# Side-chain replacements in an antibody Fv against methylmalonyl-CoA epimerase

The starting design was a 227-residue antibody Fv that sat against methylmalonyl-CoA epimerase from Chlorobiales, mainly through its heavy-chain loops. All structures and binding outcomes here were predicted by computation, and none came from an assay.

Target: MLVRIDHVAIAVRSIDAALATFSQLLGTEVLRITIEELPQHHVRVAFLSLGETRIEFLEPLSAQSPVAKFLDKHGEGLHHLAFASTNLEQDLHAAQKHGFQALSAPMRGAEQALVSFLHPKDLHGVLVELLEKAKPDLPPTA

Starting design: VH: QVQLVQSGAEMKKPGASVKVSCKASGYTSLWHLIHWVRQAPGQGLEWMGWILLYNGKTNYAQKFQDWVTMTRDTSINTAYMELRLRSDDTAVYYCAREIRRYDGISLEDWGQGTLVTVSS VL: DIQMTQSPSFLSASVGDRVTITCRASQGIGNNLAWYQQKPGKAPKLLIYAASNLQRGVPSRFGGSGSGTEFTLTISSLQPEDFATYYCQQNETLPWTFGPGTKVEIK

Predicted structure:
Amino acid sequence: MLVRIDHVAIAVRSIDAALATFSQLLGTEVLRITIEELPQHHVRVAFLSLGETRIEFLEPLSAQSPVAKFLDKHGEGLHHLAFASTNLEQDLHAAQKHGFQALSAPMRGAEQALVSFLHPKDLHGVLVELLEKAKPDLPPTA
Amino acid sequence: QVQLVQSGAEMKKPGASVKVSCKASGYTSLWHLIHWVRQAPGQGLEWMGWILLYNGKTNYAQKFQDWVTMTRDTSINTAYMELRLRSDDTAVYYCAREIRRYDGISLEDWGQGTLVTVSS
Amino acid sequence: DIQMTQSPSFLSASVGDRVTITCRASQGIGNNLAWYQQKPGKAPKLLIYAASNLQRGVPSRFGGSGSGTEFTLTISSLQPEDFATYYCQQNETLPWTFGPGTKVEIK
Repeated sequence: MLVRIDHVAIAVRSIDAALATFSQLLGTEVLRITIEELPQHHVRVAFLSLGETRIEFLEPLSAQSPVAKFLDKHGEGLHHLAFASTNLEQDLHAAQKHGFQALSAPMRGAEQALVSFLHPKDLHGVLVELLEKAKPDLPPTA
Repeated sequence: QVQLVQSGAEMKKPGASVKVSCKASGYTSLWHLIHWVRQAPGQGLEWMGWILLYNGKTNYAQKFQDWVTMTRDTSINTAYMELRLRSDDTAVYYCAREIRRYDGISLEDWGQGTLVTVSS
Repeated sequence: DIQMTQSPSFLSASVGDRVTITCRASQGIGNNLAWYQQKPGKAPKLLIYAASNLQRGVPSRFGGSGSGTEFTLTISSLQPEDFATYYCQQNETLPWTFGPGTKVEIK
């Protein structure tokens, strides 16, 4: 089941510059952020938490990044909208049954979430991410 | 994975200044708050202040406002704490990186500490 | 400034014991409390944040609870490597303040 908007993603040339801009908008340098590099996807990701949802900033790590290609074609701006799923496999299957095209099989993304993207042609030009958050890791009982 | 590496131990006289460095590695963004915390021998932990490496903005504890200066060098992702020393400033000085997650705030990454000994 | 107190200041316990350490804040801090472990000659290590959230890589025998002004750290089965000093710390209001510490020794 898709239960909420998890994040709005923005493609940027520099996460640090984007955070500086948003710190001015928010009136504080003390931001609720986490930053993670995903070398396997050629991106650096920053989540800025704002109440019940968050902004995801995407910075390319190389020219091979899909985000670099987006920036070359469109410039900085809105990249995708993400919905939180309670069961990605089930929700992805239901979406495909209704004619939505998945761009890939489920893969691991930021925060070890399981993610899949739907083609924007079926969603009024919006790239949509479906994501299932990883369950919290518990250490093995010693 | 983030590591904070501090400069080595120092021995100083009262009235001198000390400048302790804290280099961050494994984290390429300059958008992080570095806190400074000290611990006198056999004593607890005392918060001194923080610096944002991106722009150098600081927040000092009132006790240290006239004695401490925190700076940074963005080209090497390094924070500095400079303290004008008094005889009771013998302590281990730690740097620590603040993490603000959606579910809480912590000092997750700590430097190894720098012993500053003040002796006359 | 928010003053933090801890009890006991010192305790002696055997391996396998359940250990409870209490931390009190001089005013309400919600859940804005962290617990740190410090071994001699080492930097503090984060155990618990937001009163009850276990930091990644910390053994599940550590647990935290409480809100407002009173908080506890529990070690459900004390291990030899848990011999250390434990500090609570509030992060509700600057200046951030630490408790005076609880030294845990193994009998």

HC and LC mark the binder's heavy and light chains, each numbered sequentially rather than by an antibody scheme.

CDR-H1 lay where a target helix met a strand. HC W31 rested against target L19, A20 and S23 in the helix, along with E29 and L31. HC S29 and the backbone of HC L30 hydrogen-bonded to target D16, and HC T28 to target R44. From CDR-H2, HC Y54 covered target D16 and A20, while HC L52 and K57 met target E29, the lysine through a salt bridge.

In CDR-H3, HC R100 lay along target V30, L31 and R32 and made a backbone-to-backbone hydrogen bond with I33, although this brought its positive charge near that of R32. HC R101 made a backbone hydrogen bond to target R32 and leaned on T34. LC S60 touched target P139.

## Variant 1: HC S29A + HC W31Y

This pair was best read as a predicted downgrade to binding, and the starting design remained the parent sequence. The variant could not be placed reliably on the target, so its contacts were unknown. Alanine lacks the hydroxyl that HC S29 offered target D16, and tyrosine would bring a polar tip to the largely nonpolar patch under HC W31. Either change could have been responsible.

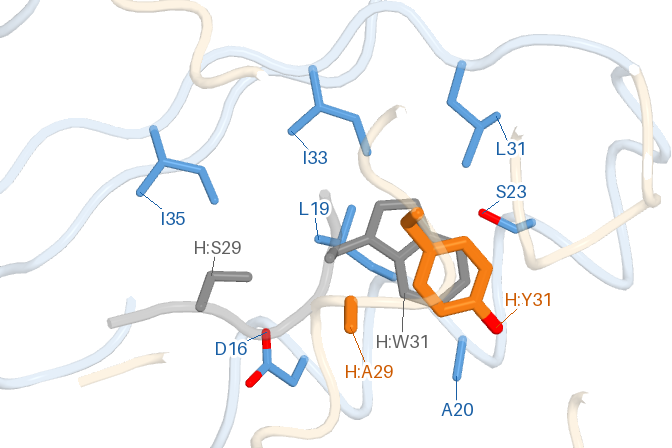
HC S29A + HC W31Y near target D16, L19, A20 and L31, with old side chains in gray, new ones in orange and target residues in blue. In every panel, a dashed line is a polar contact in that particular model; the text counts only contacts that most of the models share.

## Variant 2: HC L30F

The binder bearing HC L30F was predicted to engage the target more tightly than the parent sequence did, and it became the new parent. The leucine had made a backbone hydrogen bond to target D16, whereas the phenylalanine held no consistent contact. The binder shifted, and HC Y54 also came away from target D16. These contact changes did not explain the gain.

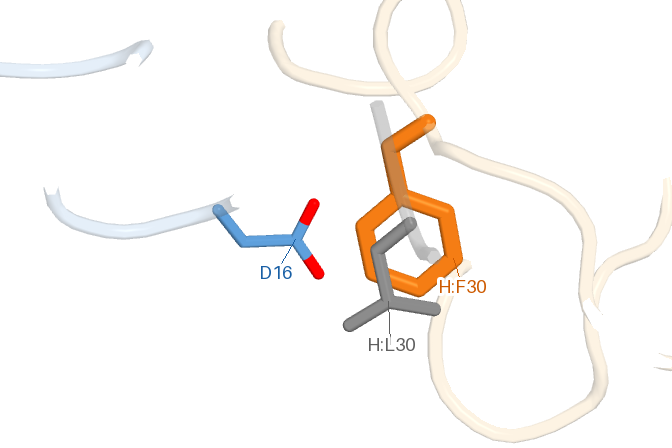
HC L30F beside target D16.

## Variant 3: HC W31K + HC R101W

All told, this variant was computed to bind far more weakly and was dropped. In the parent sequence, HC W31 covered a patch including target L19, A20, L31 and I33, while HC R101 met target R32 and T34. No dependable binding geometry emerged afterward. Burying a charged lysine among nonpolar side chains was a plausible cost, although the bulky tryptophan beside the target strand may also have mattered.

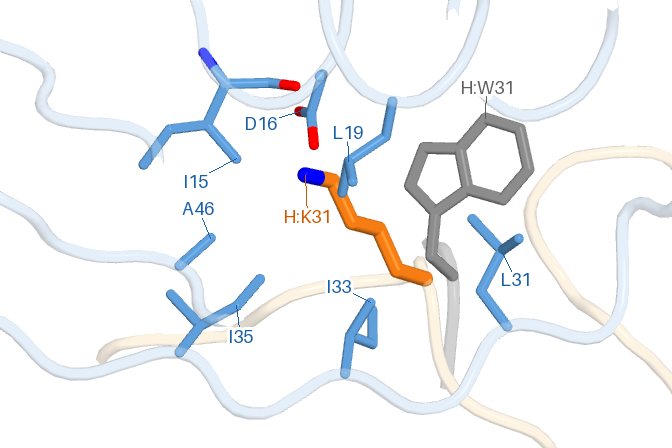
HC W31K near target L19, L31 and I33, with the variant superimposed on the earlier design's pose.

## Variant 4: HC G104F + LC R56K

Against the parent sequence, this pair lost heavily on predicted binding and was not kept. HC G104 had only grazed target R32, as LC R56 had target Q112, and the variant's placement was uncertain. Such light contacts hardly accounted for the loss. Glycine may have given CDR-H3 room or a backbone shape unavailable to phenylalanine, but that replacement was not tried alone.

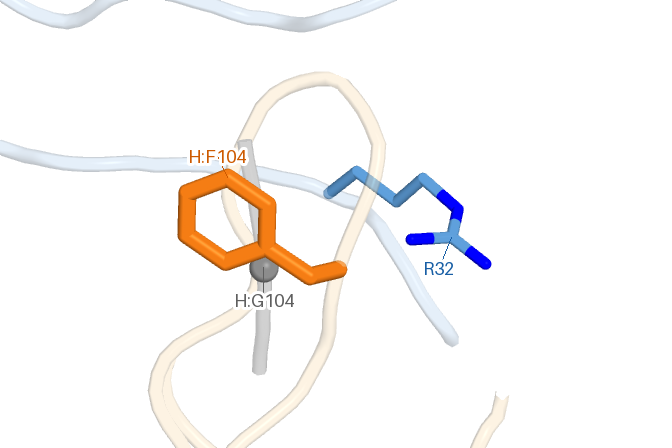
HC G104F beside target R32.

## Variant 5: HC T28I + HC F30L

These replacements amounted to a predicted upgrade to binding, and both were carried forward. Neither old residue had held a consistent contact. Now HC I28 brushed target D16, and the restored HC L30 lay against D16 and recovered its backbone hydrogen bond. As the binder shifted, HC Y102 reached target E111, while HC S29, W31 and H32 lost their packing against target I35, E29 and I33, respectively.

The new parent sequence differed from the start only by HC T28I. Isoleucine was therefore favored over threonine in that background, although the value of restoring the leucine remained unresolved.

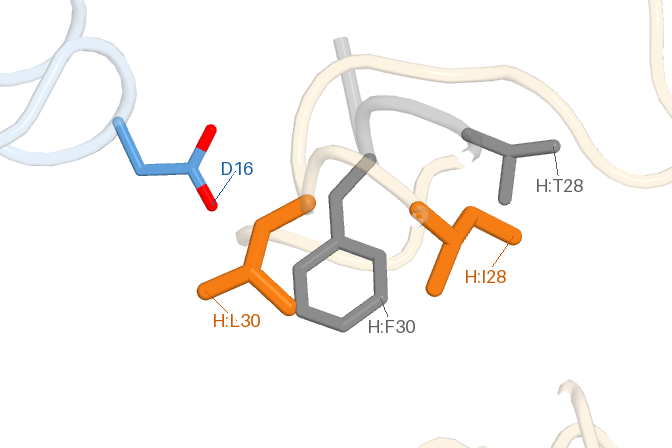
HC T28I + HC F30L beside target D16.

## Variant 6: HC H32R

With HC H32R, the binder was modelled as engaging the target far less tightly than the parent sequence, so histidine stayed. It had made only glancing contact with target I35, and the arginine variant found no trustworthy placement. This single replacement suggested that a long, positively charged side chain fitted poorly beside the strand's nonpolar residues, or that it disturbed CDR-H1 itself.

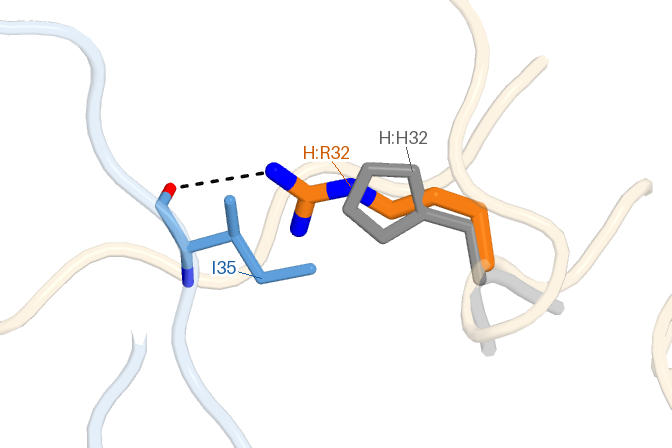
HC H32R beside target I35.

## Variant 7: HC W31F + HC I99V + HC Y102N + LC N53R

Taken together, these replacements gave stronger predicted binding and entered the parent sequence. HC F31 kept the tryptophan's packing against target L19, A20 and L31, but gave up its contacts with D16, S23 and I33, including a hydrogen bond to the D16 backbone. HC V99 lightly touched target I33 and T34, where isoleucine had made no lasting contact. HC residue 102 moved from target E111 to S49, and LC residue 53 lost its hydrogen bond to target K135.

The binder resettled, with HC H32 against target I33, HC L52 against target E29, and HC N55 hydrogen-bonded to that glutamate. A smaller nonpolar ring may have let its neighbors seat better, but no single replacement could take the credit.

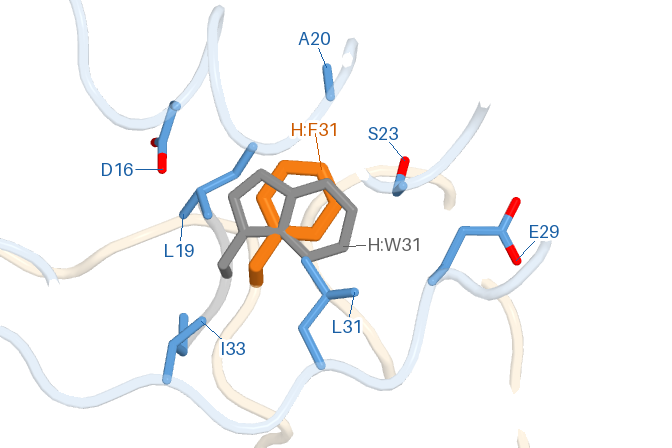
HC W31F among target D16, L19, A20, S23, L31 and I33.

## Variant 8: HC F31H + LC L54Y

Set against the parent sequence, this pair was expected to lose on binding by a wide margin and was discarded. HC H31 retained the contacts with target L19, A20 and L31, reached D16, and hydrogen-bonded to the backbones of D16 and A20. LC Y54 lay against target D137 as leucine had. HC K57 gained a salt bridge with target E29, while LC R18 lost a hydrogen bond to the backbone of target T141.

If the histidine was responsible, its new hydrogen bonds may not have repaid the cost of stripping water from a polar ring on a nonpolar patch.

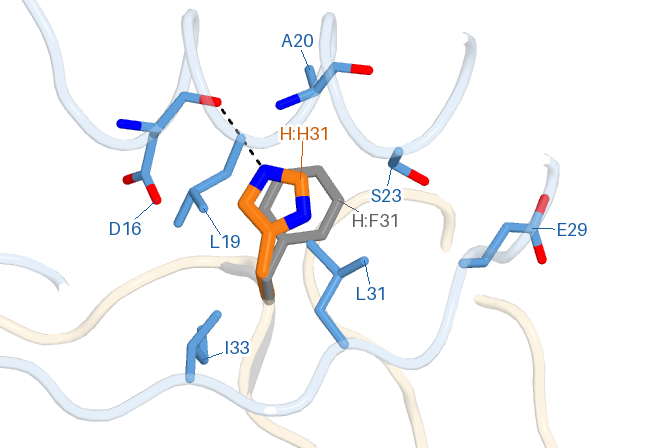
HC F31H among target D16, L19, A20 and L31.

## Variant 9: HC F31S + HC L52M + HC G104K + HC I105L

This set counted as a large downgrade to computed binding, and none of it was retained. Previously, HC F31 had covered target L19, A20 and L31, HC L52 had met target E29, and HC G104 and I105 had skimmed target R32. The variant had no reliable position from which to read contacts. Serine removed the aromatic surface, and lysine may have put positive charge near target R32, but their effects could not be separated from the rest.

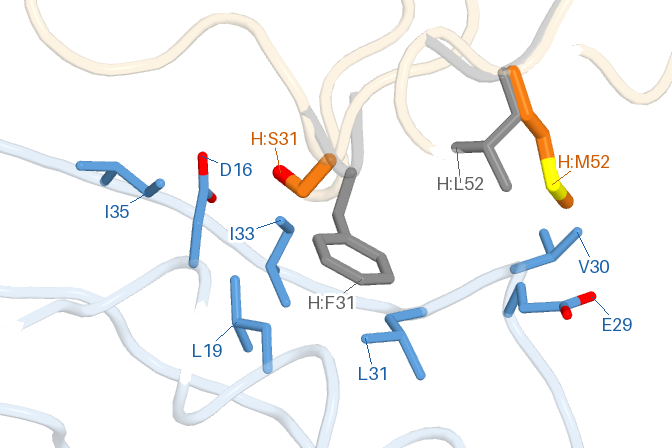
HC F31S + HC L52M near target L19, E29 and L31, with the variant superimposed on the earlier design's pose.

## Variant 10: HC N102Y

The binder carrying HC N102Y was predicted to hold the target less tightly than the parent sequence, which kept its asparagine. The replacement exchanged contact with target S49 for contact with E111, and LC R18 lost its hydrogen bond to the target T141 backbone. This isolated reversal showed that asparagine was preferred here, perhaps because a smaller polar group suited this part of CDR-H3.

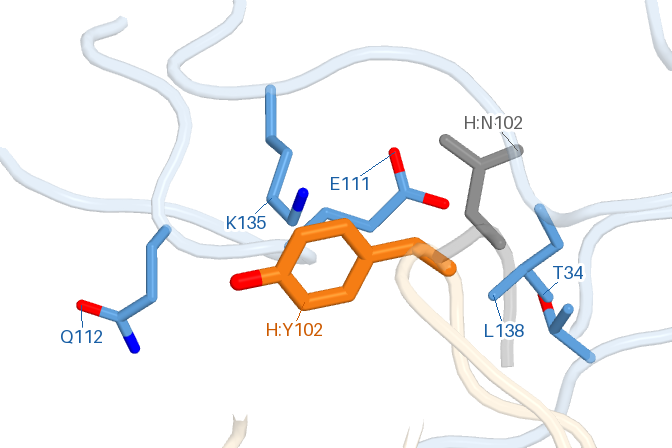
HC N102Y near target T34, E111 and Q112, with the old binder superimposed on the new pose.

## Variant 11: HC N102E + HC I105T

Overall, this variant was computed to bind more strongly and became the parent sequence. HC E102 traded the asparagine's contact with target S49 for a salt bridge with K133, in a target loop. HC T105 gave up the isoleucine's faint contact with target R32. Charge pairing was a reasonable explanation, though the threonine may have contributed.

The hydrogen bond from LC R18 to target T141 disappeared here too, so losing it did not necessarily weaken predicted binding.

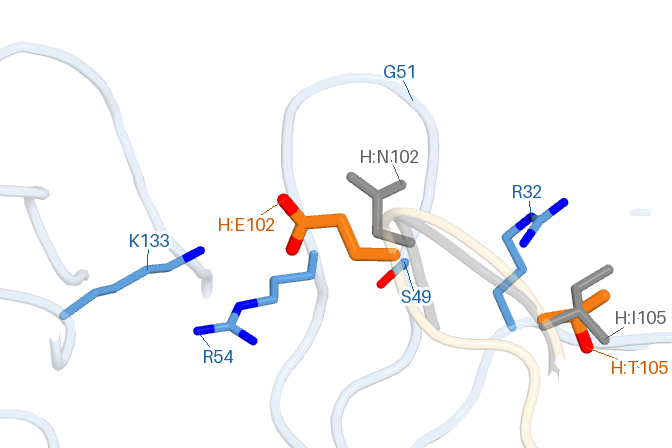
HC N102E + HC I105T near target R32, S49 and K133.

## Variant 12: HC F31W + HC I34M + HC E102Y + HC E108D

Compared with the parent sequence, this combination lost badly on modelled binding and was set aside. HC W31 kept target L19 and A20, reached D16, S23 and I33, and hydrogen-bonded to the D16 backbone, but left L31. HC Y102 met target E111 in place of the K133 salt bridge. HC positions 34 and 108 had no consistent target contact before or after.

The binder moved, separating HC Y27, H32 and L52 from target I35, I33 and E29, respectively. The larger ring and the missing charge were both plausible contributors.

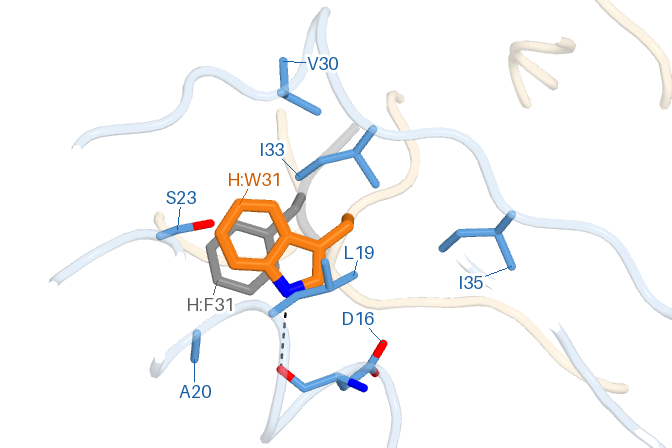
HC F31W among target D16, L19, A20, S23 and I33.

## Variant 13: LC L54I

LC L54I was best regarded as roughly neutral for predicted binding, and the parent sequence kept leucine. That CDR-L2 residue had rested on target D137, whereas isoleucine only brushed L138. The contact near the target's C-terminus seemed tolerant of a similarly sized nonpolar side chain.

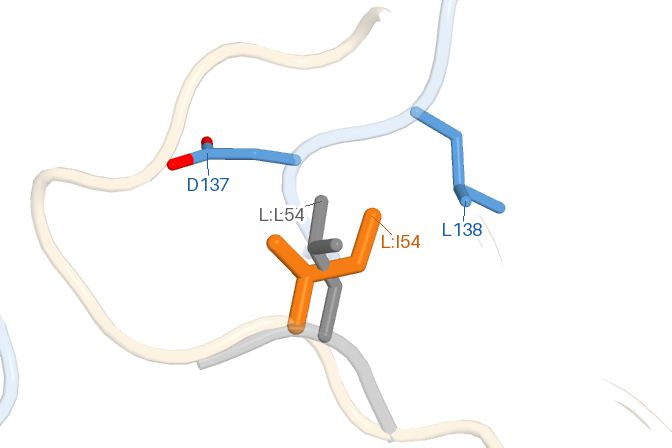
LC L54I beside target D137 and L138.

## Variant 14: HC R101Y + HC T105I

The binder bearing this pair was expected to engage the target less tightly than the parent sequence and was not kept. HC Y101 preserved the arginine's backbone hydrogen bond to target R32 and its packing against T34, while HC I105 regained a marginal contact with target R32. The nearly unchanged contacts left the loss unexplained, and either replacement could have caused it.

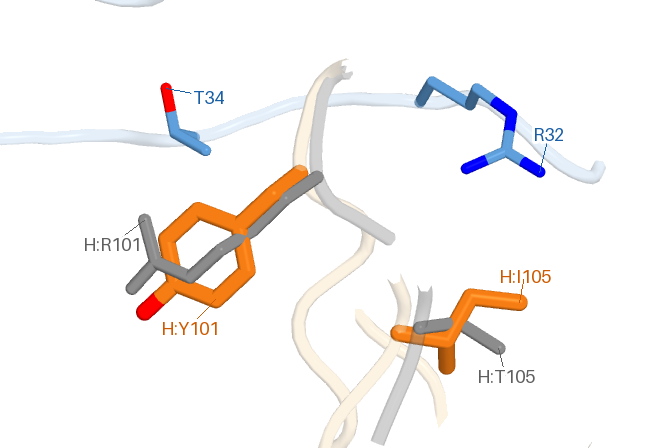
HC R101Y + HC T105I beside target R32 and T34.

## Variant 15: HC Y27D + HC Y54F

All told, this variant bound far more weakly in the prediction, leaving the parent sequence unchanged. HC Y27 had lain against target I35 and R44. Aspartate kept only the I35 contact and brought its negative charge close to target E37. HC F54 met target A20 just as tyrosine had, and HC F31 gained contact with target S23.

Charge repulsion and lost aromatic packing at HC position 27 seemed the likelier cause, although a role for the HC Y54 hydroxyl was not excluded.

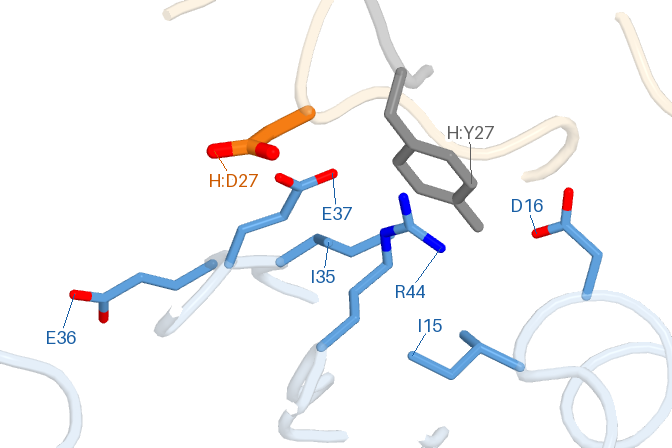
HC Y27D near target I35, E37 and R44.

## Variant 16: HC Y27M + HC F31I + HC R100Y + LC L54I

Against the parent sequence, this set fell far behind on computed binding and was dropped. It could not be positioned with confidence. The replacements removed the ring of HC Y27 from target I35 and R44, removed that of HC F31 from the nonpolar patch, and altered HC R100, which had run along target V30 to I33.

Any relief of repulsion with target R32 was evidently insufficient. LC L54I, beside target D137, had been about neutral alone, which pointed toward the HC replacements.

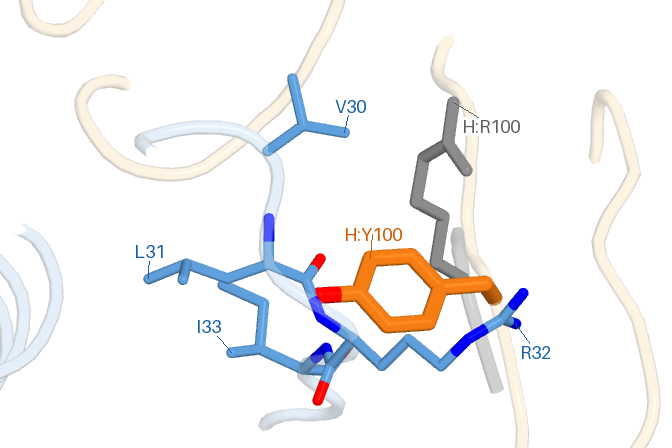
HC R100Y along target V30, L31, R32 and I33, with the variant superimposed on the earlier design's pose.

## Variant 17: HC E102Y

HC E102Y amounted to a predicted downgrade to binding, so glutamate stayed. Tyrosine again lay against target E111, and the salt bridge with target K133 was gone. In the shifted complex, HC F31 reached target I33 and HC K57 paired with target E29, but HC H32, L52 and R100 left target I33, E29 and V30, respectively. This single replacement supported glutamate over tyrosine, probably through both charge pairing and the way the binder sat.

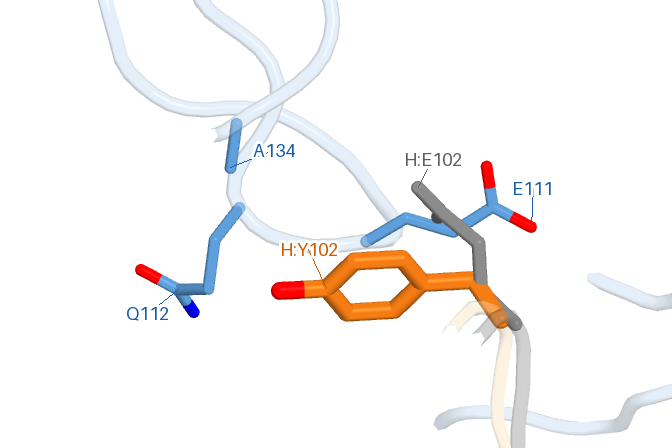
HC E102Y near target E111, Q112 and A134, with the old binder superimposed on the new pose.

## The resulting design

The best design was variant 11, which differed from the start by HC T28I + HC W31F + HC I99V + HC Y102E + HC I105T + LC N53R. Its predicted binding was far better than that of the starting design, and its interface was modelled with moderate confidence.

Final design: VH: QVQLVQSGAEMKKPGASVKVSCKASGYISLFHLIHWVRQAPGQGLEWMGWILLYNGKTNYAQKFQDWVTMTRDTSINTAYMELRLRSDDTAVYYCAREVRREDGTSLEDWGQGTLVTVSS VL: DIQMTQSPSFLSASVGDRVTITCRASQGIGNNLAWYQQKPGKAPKLLIYAASRLQRGVPSRFGGSGSGTEFTLTISSLQPEDFATYYCQQNETLPWTFGPGTKVEIK

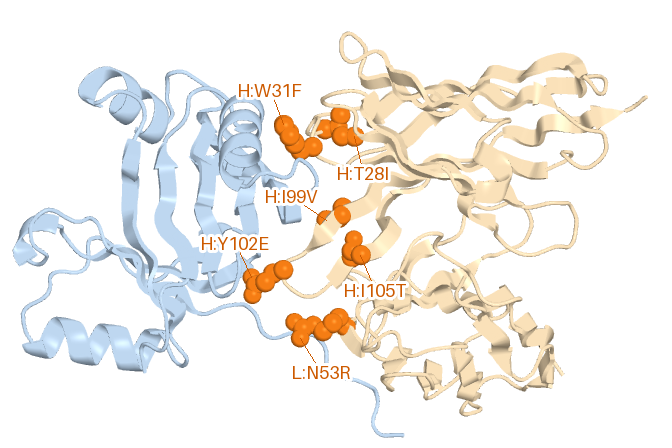
The whole final complex, with the target in pale blue, the binder in pale orange and the side chains that differ from the start as orange spheres.

## What this target wants from a binder

The predictions favored an interface carried by CDR-H1 and CDR-H3. A nonpolar aromatic ring, HC F31, covered target L19, A20 and L31. Every variant that replaced this phenylalanine fared far worse, although each also carried other replacements. Around it, HC S29 and the HC L30 backbone hydrogen-bonded to target D16, HC Y27 lay against target I35 and R44, and HC H32 met target I33. Isoleucine was preferred to threonine at HC position 28 despite making little contact.

Along the target strand, the favored design kept HC R100 and R101, with their backbone hydrogen bonds to target I33 and R32. At HC position 102, asparagine and glutamate each beat tyrosine in direct comparisons, and the best design used glutamate to pair with target K133. HC L52 and Y54 added packing against target E29 and A20. LC R18 and L54 touched target A142 and D137, and LC position 54 tolerated isoleucine.

The clearest things to avoid were arginine at HC position 32 and tyrosine at HC position 102. With less certainty, the predictions also argued against polar or charged side chains at HC position 31, negative charge at HC position 27 near target E37, and large residues in place of HC G104. They favored side chains matched to the local surface, and extra hydrogen bonds alone did not assure stronger predicted binding.